# A helical minibinder against a dioxygenase ferredoxin

An isoleucine on a short helix of the target offers a branched, nonpolar side chain to an approaching partner, with a leucine beside it and an arginine just before. The target is the ferredoxin subunit of the toluene 1,2-dioxygenase system from a BD1-7 clade bacterium, and the binder was a miniprotein of 89 residues. All structures and outcomes described here were computed, and none was measured.

Target sequence: MAFYPLERLINLKDGYRQTFVVNHKELMLVQVAGEHFVFQATCPHKHWPLMAGKIIGKTIECAKHGAQFSMETGLIATDDCSVDCGGLLVRPVVYEGAQIGIDVPASD

Starting binder: PSEEEKRREIEKIKQAFQDEYMEYMMEMMKKRNGQGQQQQQQQQQQQQFQEFLEMLKEEDQEGYEEYEKQMKIYMNVANKQIKRILGLD

Structure prediction before any mutation:
């Protein structure tokens, strides 16, 4: 595993949201109430972008269908997605020095 | 890891946070005052920034409150890393 930096910690404030492409996957980094979350940037229901989604506490709501997911656990928080989607893929946040990021396989 | 290795790692973390904070401080003063702040002694720059923050508190309380909130979270991340190295977490 190797550290993959996403952002400098000094640039973060509550309300921060940005997407990053890491190993062909689009991930989203957010800060809310002083906490950091990294997760897949597309809704697992219909692959709609979550960047336009509403954050309610520790959940993010897909703007297209209103499905809500925990940014902490990835578990669905509404009952409307039980038919055709799984949870949100979340990534453990890693801090190294004054940077925030994730661990990725050290393939090279 | 030895106690000396832990101290070195903590110092690296503190230095990384300080370096980013110094850059942020200089850019914040430049953006609001239009001044270049390079070439000054680090201690003198920190004192000037404290004076800038006092001015900000009086003239832009919302901006000052946002700064305080941002720095509290920033320092909490540094402290979490240090606690982890020390085994206090």

The binder's first and third helices initially met the target around R8, L9 and I10, reaching to D14, Q31 and G34 in one direction and Y95, G97 and A98 in another. Each step was made on the best design so far, the incumbent, and compared with it. Substitutions always refer to the binder.

## Y24Q

Y24, on the first helix, lay against the target's I10. With glutamine in its place, the modelled interaction got weaker. Q24 still reached I10, but a flexible amide probably covered that nonpolar side chain less well than a flat ring. The starting design remained the incumbent.

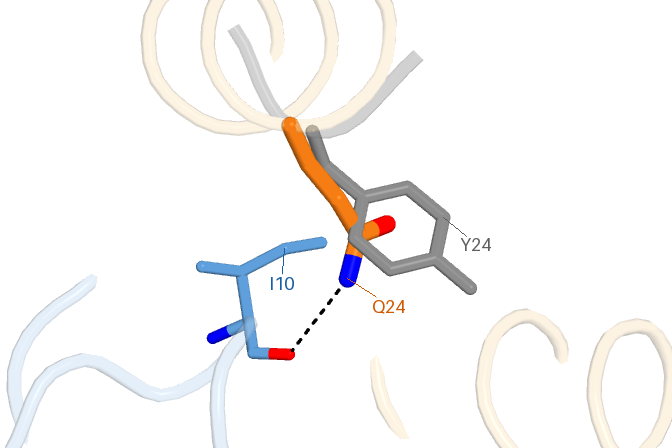
Y24Q beside the target's I10, with the old side chain in gray, the new one in orange and target residues in blue. Here and below, any dashes link polar atoms that lie close in one sampled model; only those that persist from model to model count as bonds in the text.

## F17L

F17, also on the first helix, rested on the target's L9, G97 and A98. Leucine here was predicted to diminish binding sharply, and the complex could no longer be placed with confidence. Glycine and alanine leave a shallow surface that a broad ring can cover, and the smaller leucine may have left part of it bare.

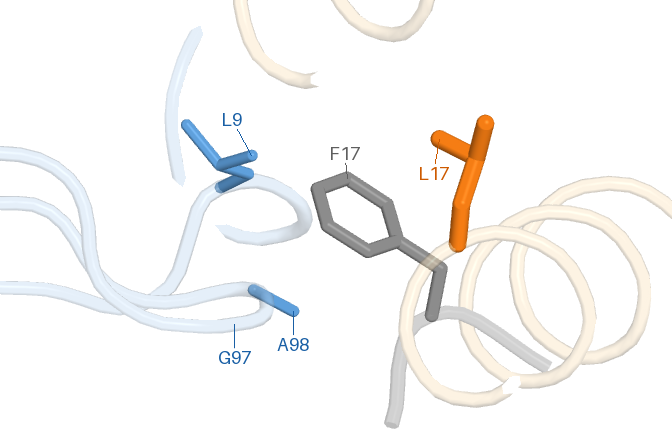
F17L with the target's L9, G97 and A98.

## E20D/Y24E/E66Q

E20 formed a salt bridge with the target's R8 and, like Y24, touched I10; E66, on the third helix, grazed the target's K13. The calculation strongly disfavored the combination and gave no reliable pose. A shorter acid might have missed R8, and a charge at position 24 might have suited I10 poorly, but the effects could not be separated.

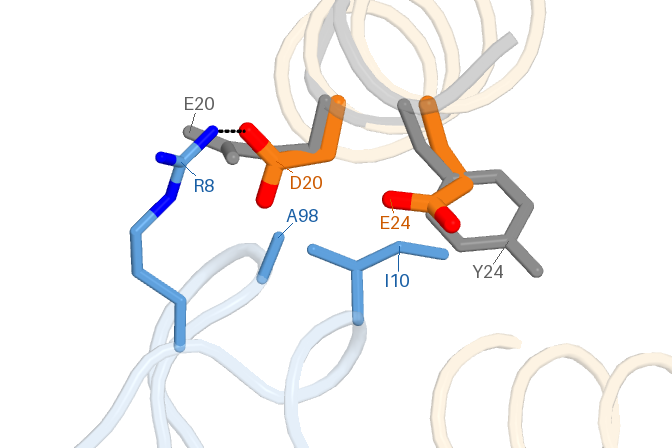
E20D/Y24E with the target's R8, I10 and A98.

## Y24M

Methionine replaced the tyrosine that lay on the target's I10. By the model, this variant was far less likely to bind, and its placement was uncertain. Since methionine is nonpolar, hydrophobicity alone seemed insufficient here, and the ring's rigid shape may have mattered.

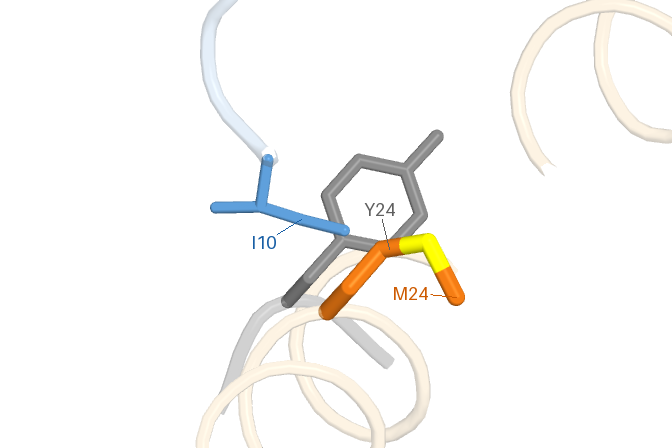
Y24M next to the target's I10.

## A16V

A16, on the first helix, made only glancing contact with the target's A98. Valine made the modelled interaction much weaker, leaving no dependable pose. So light a contact explained little, though a branched side chain could have crowded this edge or strained a helix well suited to alanine.

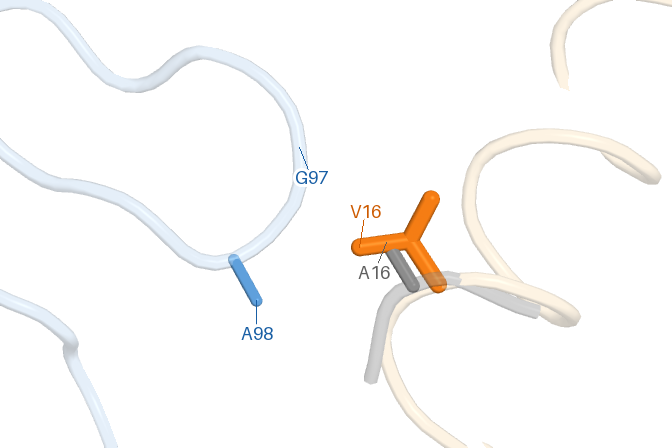
A16V near the target's G97 and A98.

## A16S/I73L/K80A

A16 skimmed the target's A98. On the third helix, I73 leaned on the target's Q31 and G34, while K80 had no lasting partner. Together the substitutions were predicted to diminish binding greatly, and no convincing complex emerged. Serine's polarity or leucine's different branching may have spoiled the fit, but no single cause was isolated.

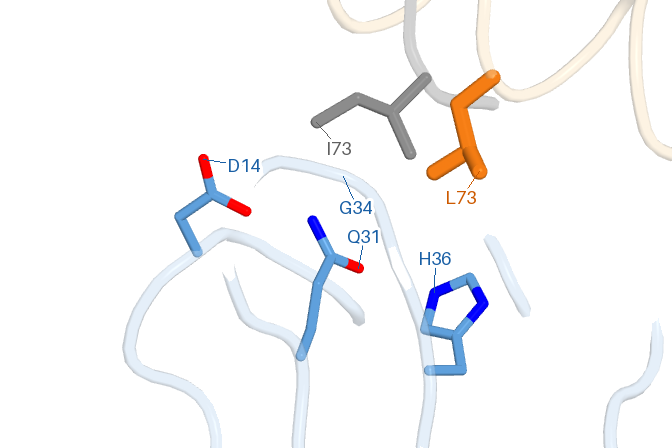
I73L with the target's D14, Q31, G34 and H36.

## Q81N

Q81, on the third helix, lay against the target's Y95 and hydrogen-bonded to the backbone of G97. Asparagine was heavily disfavored by the calculation, which found no trustworthy pose. It keeps the amide but is a carbon shorter, suggesting that reach was needed to meet a backbone group with little freedom to move.

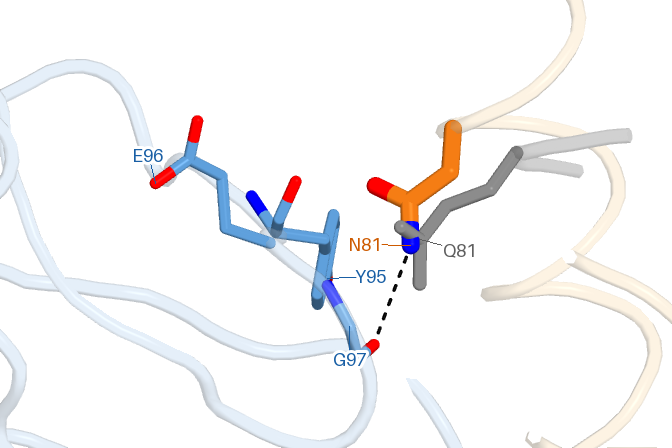
Q81N with the target's Y95, E96 and G97.

## E23T/M71Q/Y74H

E23, on the first helix, paired with the target's R8. On the third helix, M71 touched the target's I10 and Y74 covered L9 and I10. This variant was much less likely to bind, by the model, and had no settled orientation. Removing an acid while making the cover over L9 and I10 more polar was a plausible, if collective, explanation.

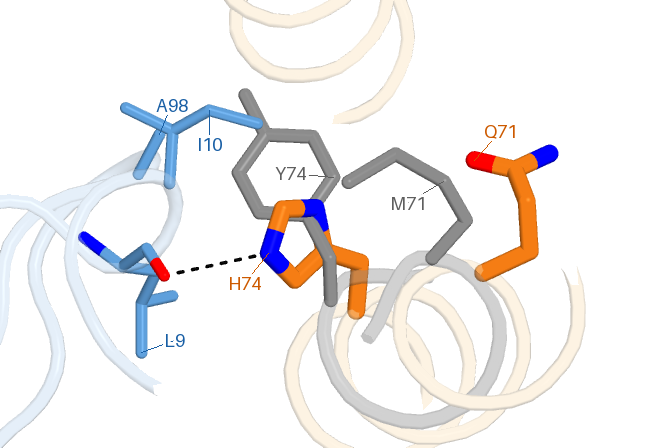
M71Q/Y74H with the target's L9, I10 and A98.

## E23N/E66R/I73M

E23 bridged to the target's R8, E66 brushed K13, and I73 sat against the target's Q31 and G34. The modelled interaction got weaker. Neither N23 nor R66 held a steady contact, whereas M73 kept its predecessor's partners and added the target's L12 and H36. Wider contact evidently did not guarantee improvement, perhaps because a salt bridge was lost at the same time.

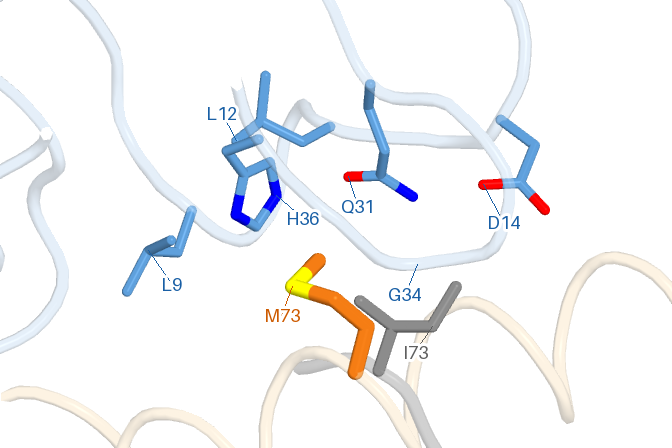
I73M with the target's L12, Q31, G34 and H36 among its surroundings.

## K69A/I73L/V77A

These positions ran along the third helix: K69 formed a salt bridge with the target's D14, I73 met the target's Q31 and G34, and V77 fitted against L9 and Y95. Predicted binding fell steeply, with no credible pose remaining. The alanines removed a charge and some nonpolar bulk, either of which could have contributed, as could the leucine.

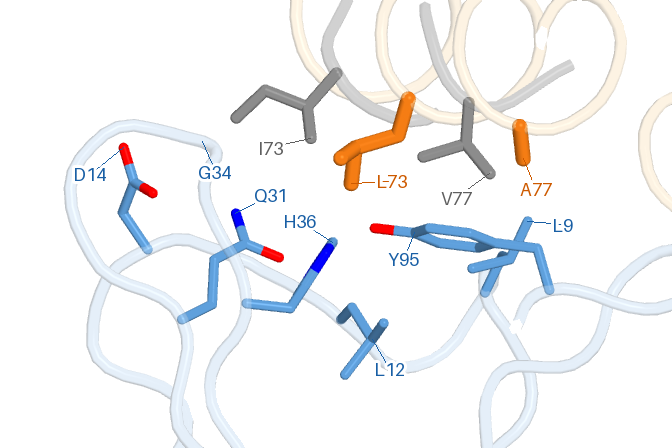
I73L/V77A with nearby target residues, including L9, Q31, G34 and Y95.

## E20K

E20 paired with the target's R8 and lay alongside I10. The calculation strongly disfavored reversing its charge and could not position the binder reliably. Lysine most likely turned an attraction to R8 into a repulsion.

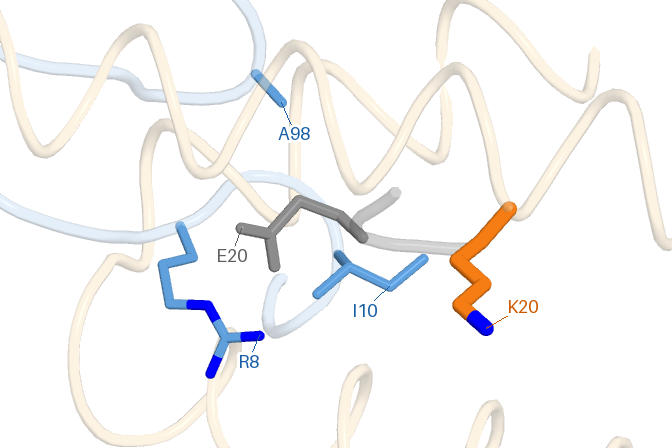
E20K laid onto the earlier design's pose, with the target's R8, I10 and A98.

## Q70I

Q70, on the third helix, hydrogen-bonded to the backbone of the target's I10. Isoleucine left predicted binding about unchanged. I70 only grazed the target's I10, L12 and K13; elsewhere, E20 lost its packing on I10 and K69 its salt bridge to D14. Those interactions were apparently dispensable in this setting, and the starting design stayed the incumbent.

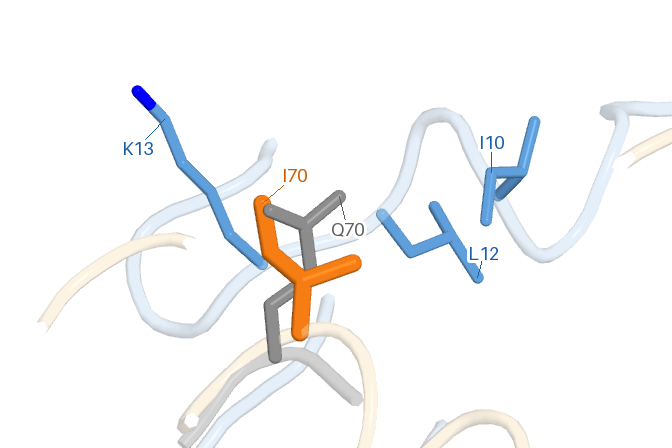
Q70I with the target's I10, L12 and K13.

## E3A/Y24F/Q70K

E3, early in the first helix, had no regular contact with the target. Y24 lay on the target's I10, and Q70 bonded to that residue's backbone. The modelled interaction got stronger, and this variant became the incumbent.

A3 remained out of contact, F24 kept a ring on I10, and K70 hydrogen-bonded to the backbone of the target's L9, I10 and L12. Lysine's ammonium group suits the carbonyls left exposed at the end of a helix, a likely benefit, although no substitution could be credited alone. The surrounding contacts also shifted. E20 gained a hydrogen bond to the I10 backbone, E23 settled against I10, and Q81 reached the target's E96, while M71 and Y74 let go of I10 and I73 left Q31.

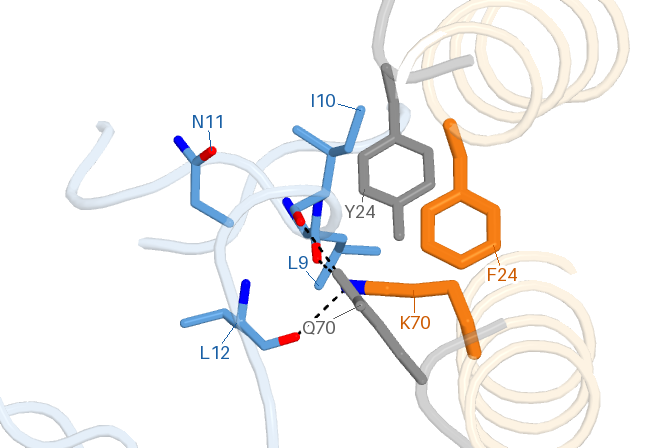
Y24F/Q70K with the target's L9, I10, N11 and L12.

## E20P/F24M/K69R

In the new incumbent, E20 engaged the target's R8, I10 and A98, F24 covered I10, and K69 scarcely reached D14. The combination was predicted to diminish binding severely and yielded no secure pose. Proline removes the acid and tends to break helices, and methionine at position 24 had already fared badly alone, so there were several possible causes.

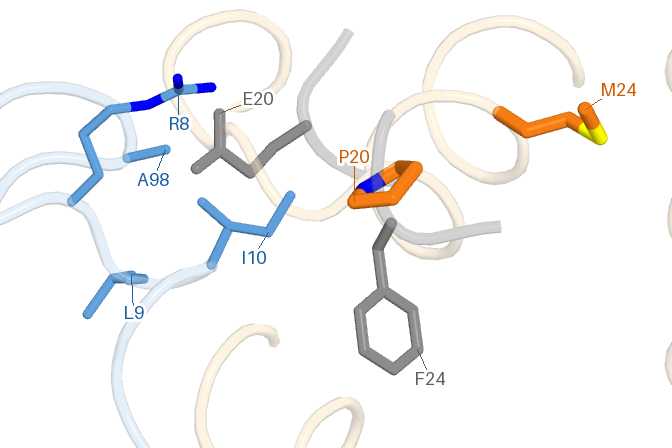
E20P/F24M laid onto the earlier design's pose, with the target's R8, L9, I10 and A98.

## G34I

The binder's own G34 lay in a loop and had no persistent contact with the target. Isoleucine there was predicted to boost binding, and it was carried forward into the incumbent. I34 made no steady contact either, so the interface did not explain the gain. Replacing a flexible glycine may have restrained the binder's loop.

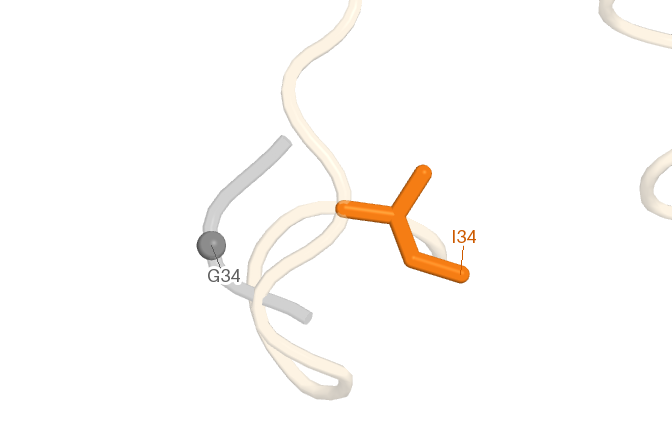
G34I, with the old binder laid onto the new pose and no target residue close enough to be drawn.

## A16S/E27S/Y74N

A16 skirted the target's G97 and A98, E27 on the first helix just reached I10, and Y74 rested on L9. The modelled interaction got much weaker. S16 now sat against G97, S27 had no steady partner, and N74 kept only a faint contact with L9. Uncovering that leucine was a reasonable suspect, though the serines could have shared the blame.

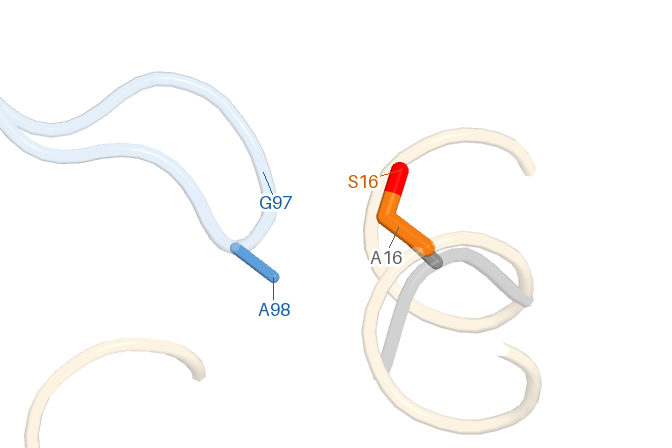
A16S beside the target's G97 and A98.

## E27L

E27 lay at the fringe of the target's I10. With leucine, the design was about as likely to bind, by the model, and the incumbent was retained. L27 did pack against I10, but added nonpolar contact may have been worth little where other side chains already covered that residue.

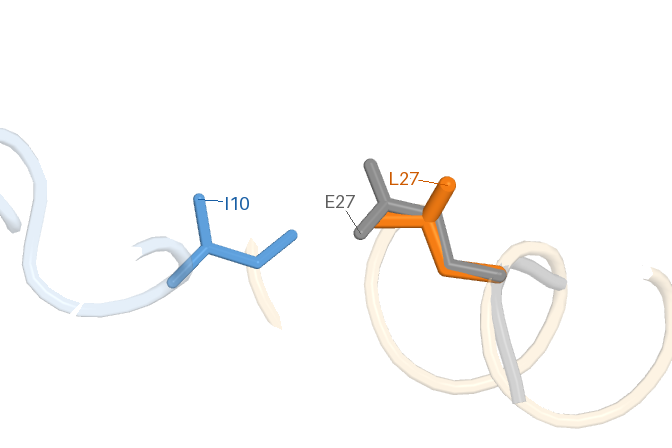
E27L next to the target's I10.

## F24S

F24 held its ring against the target's I10. Serine was strongly disfavored by the calculation, and no well-defined pose survived. A small polar side chain presumably left I10 uncovered, consistent with the losses seen when glutamine or methionine replaced the ring.

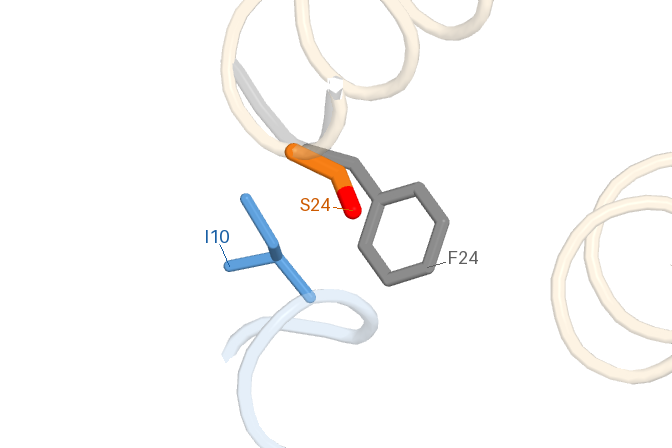
F24S with the target's I10.

## V77K

V77 nestled against the target's L9 and Y95. Lysine made the design far less likely to bind, by the model, and left its docking uncertain. A long, charged side chain probably could not be accommodated in this nonpolar space.

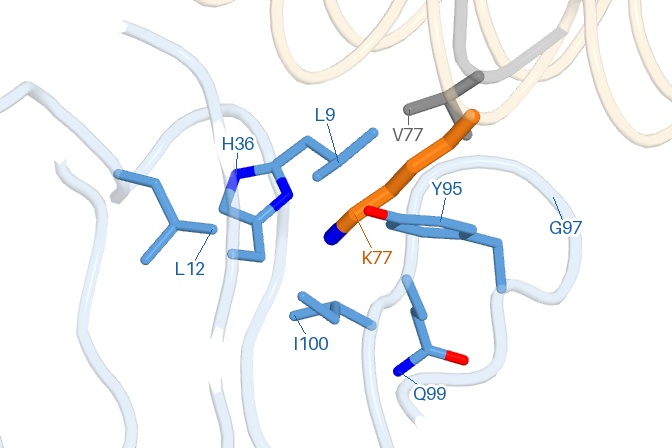
V77K laid onto the earlier design's pose, with target residues including L9, H36, Y95 and G97.

## The resulting design

The best design carried E3A/Y24F/G34I/Q70K. Its modelled interaction was much stronger than that of the starting binder, and its interface was predicted with confidence.

Final binder: PSAEEKRREIEKIKQAFQDEYMEFMMEMMKKRNIQGQQQQQQQQQQQQFQEFLEMLKEEDQEGYEEYEKKMKIYMNVANKQIKRILGLD

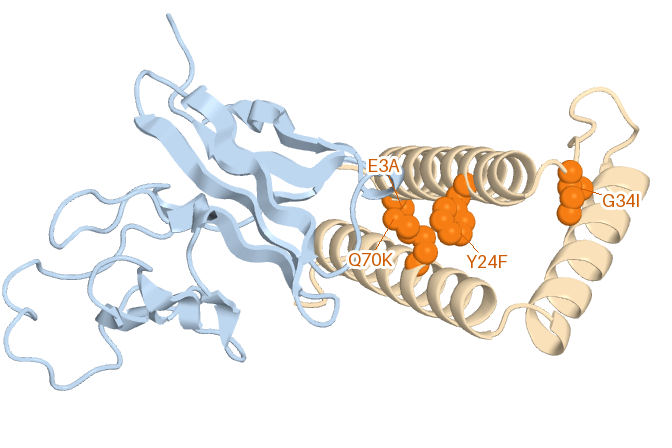
The whole final complex, with the target in pale blue, the binder in pale orange and side chains that differ from the start as orange spheres.

## What the target wants from a binder

The predictions favored nonpolar cover over the target's L9 and I10. On the binder, that meant phenylalanine at 17 spanning L9, G97 and A98, an aromatic ring at 24 on I10, and compact valine at 77 against L9 and Y95. Y74 on L9 and I73 on the target's G34 completed the surface, though neither was varied alone.

Around this patch, the calculation favored polar side chains with sufficient reach: glutamate at 20 facing the target's R8, and glutamine at 81 meeting Y95 and the G97 backbone. Glutamate at 23 also paired with R8, and lysine at 70 bonded to the backbone of L9, I10 and L12, but the support for both came from combined substitutions. Away from the target, isoleucine was preferred to glycine at binder position 34.

The predictions argued against losing the ring at 17 or 24, placing a positive charge at 20 or 77, shortening Q81, or enlarging A16 to valine. Simply adding a nonpolar side chain near I10, at 27 or 70, brought no computed gain.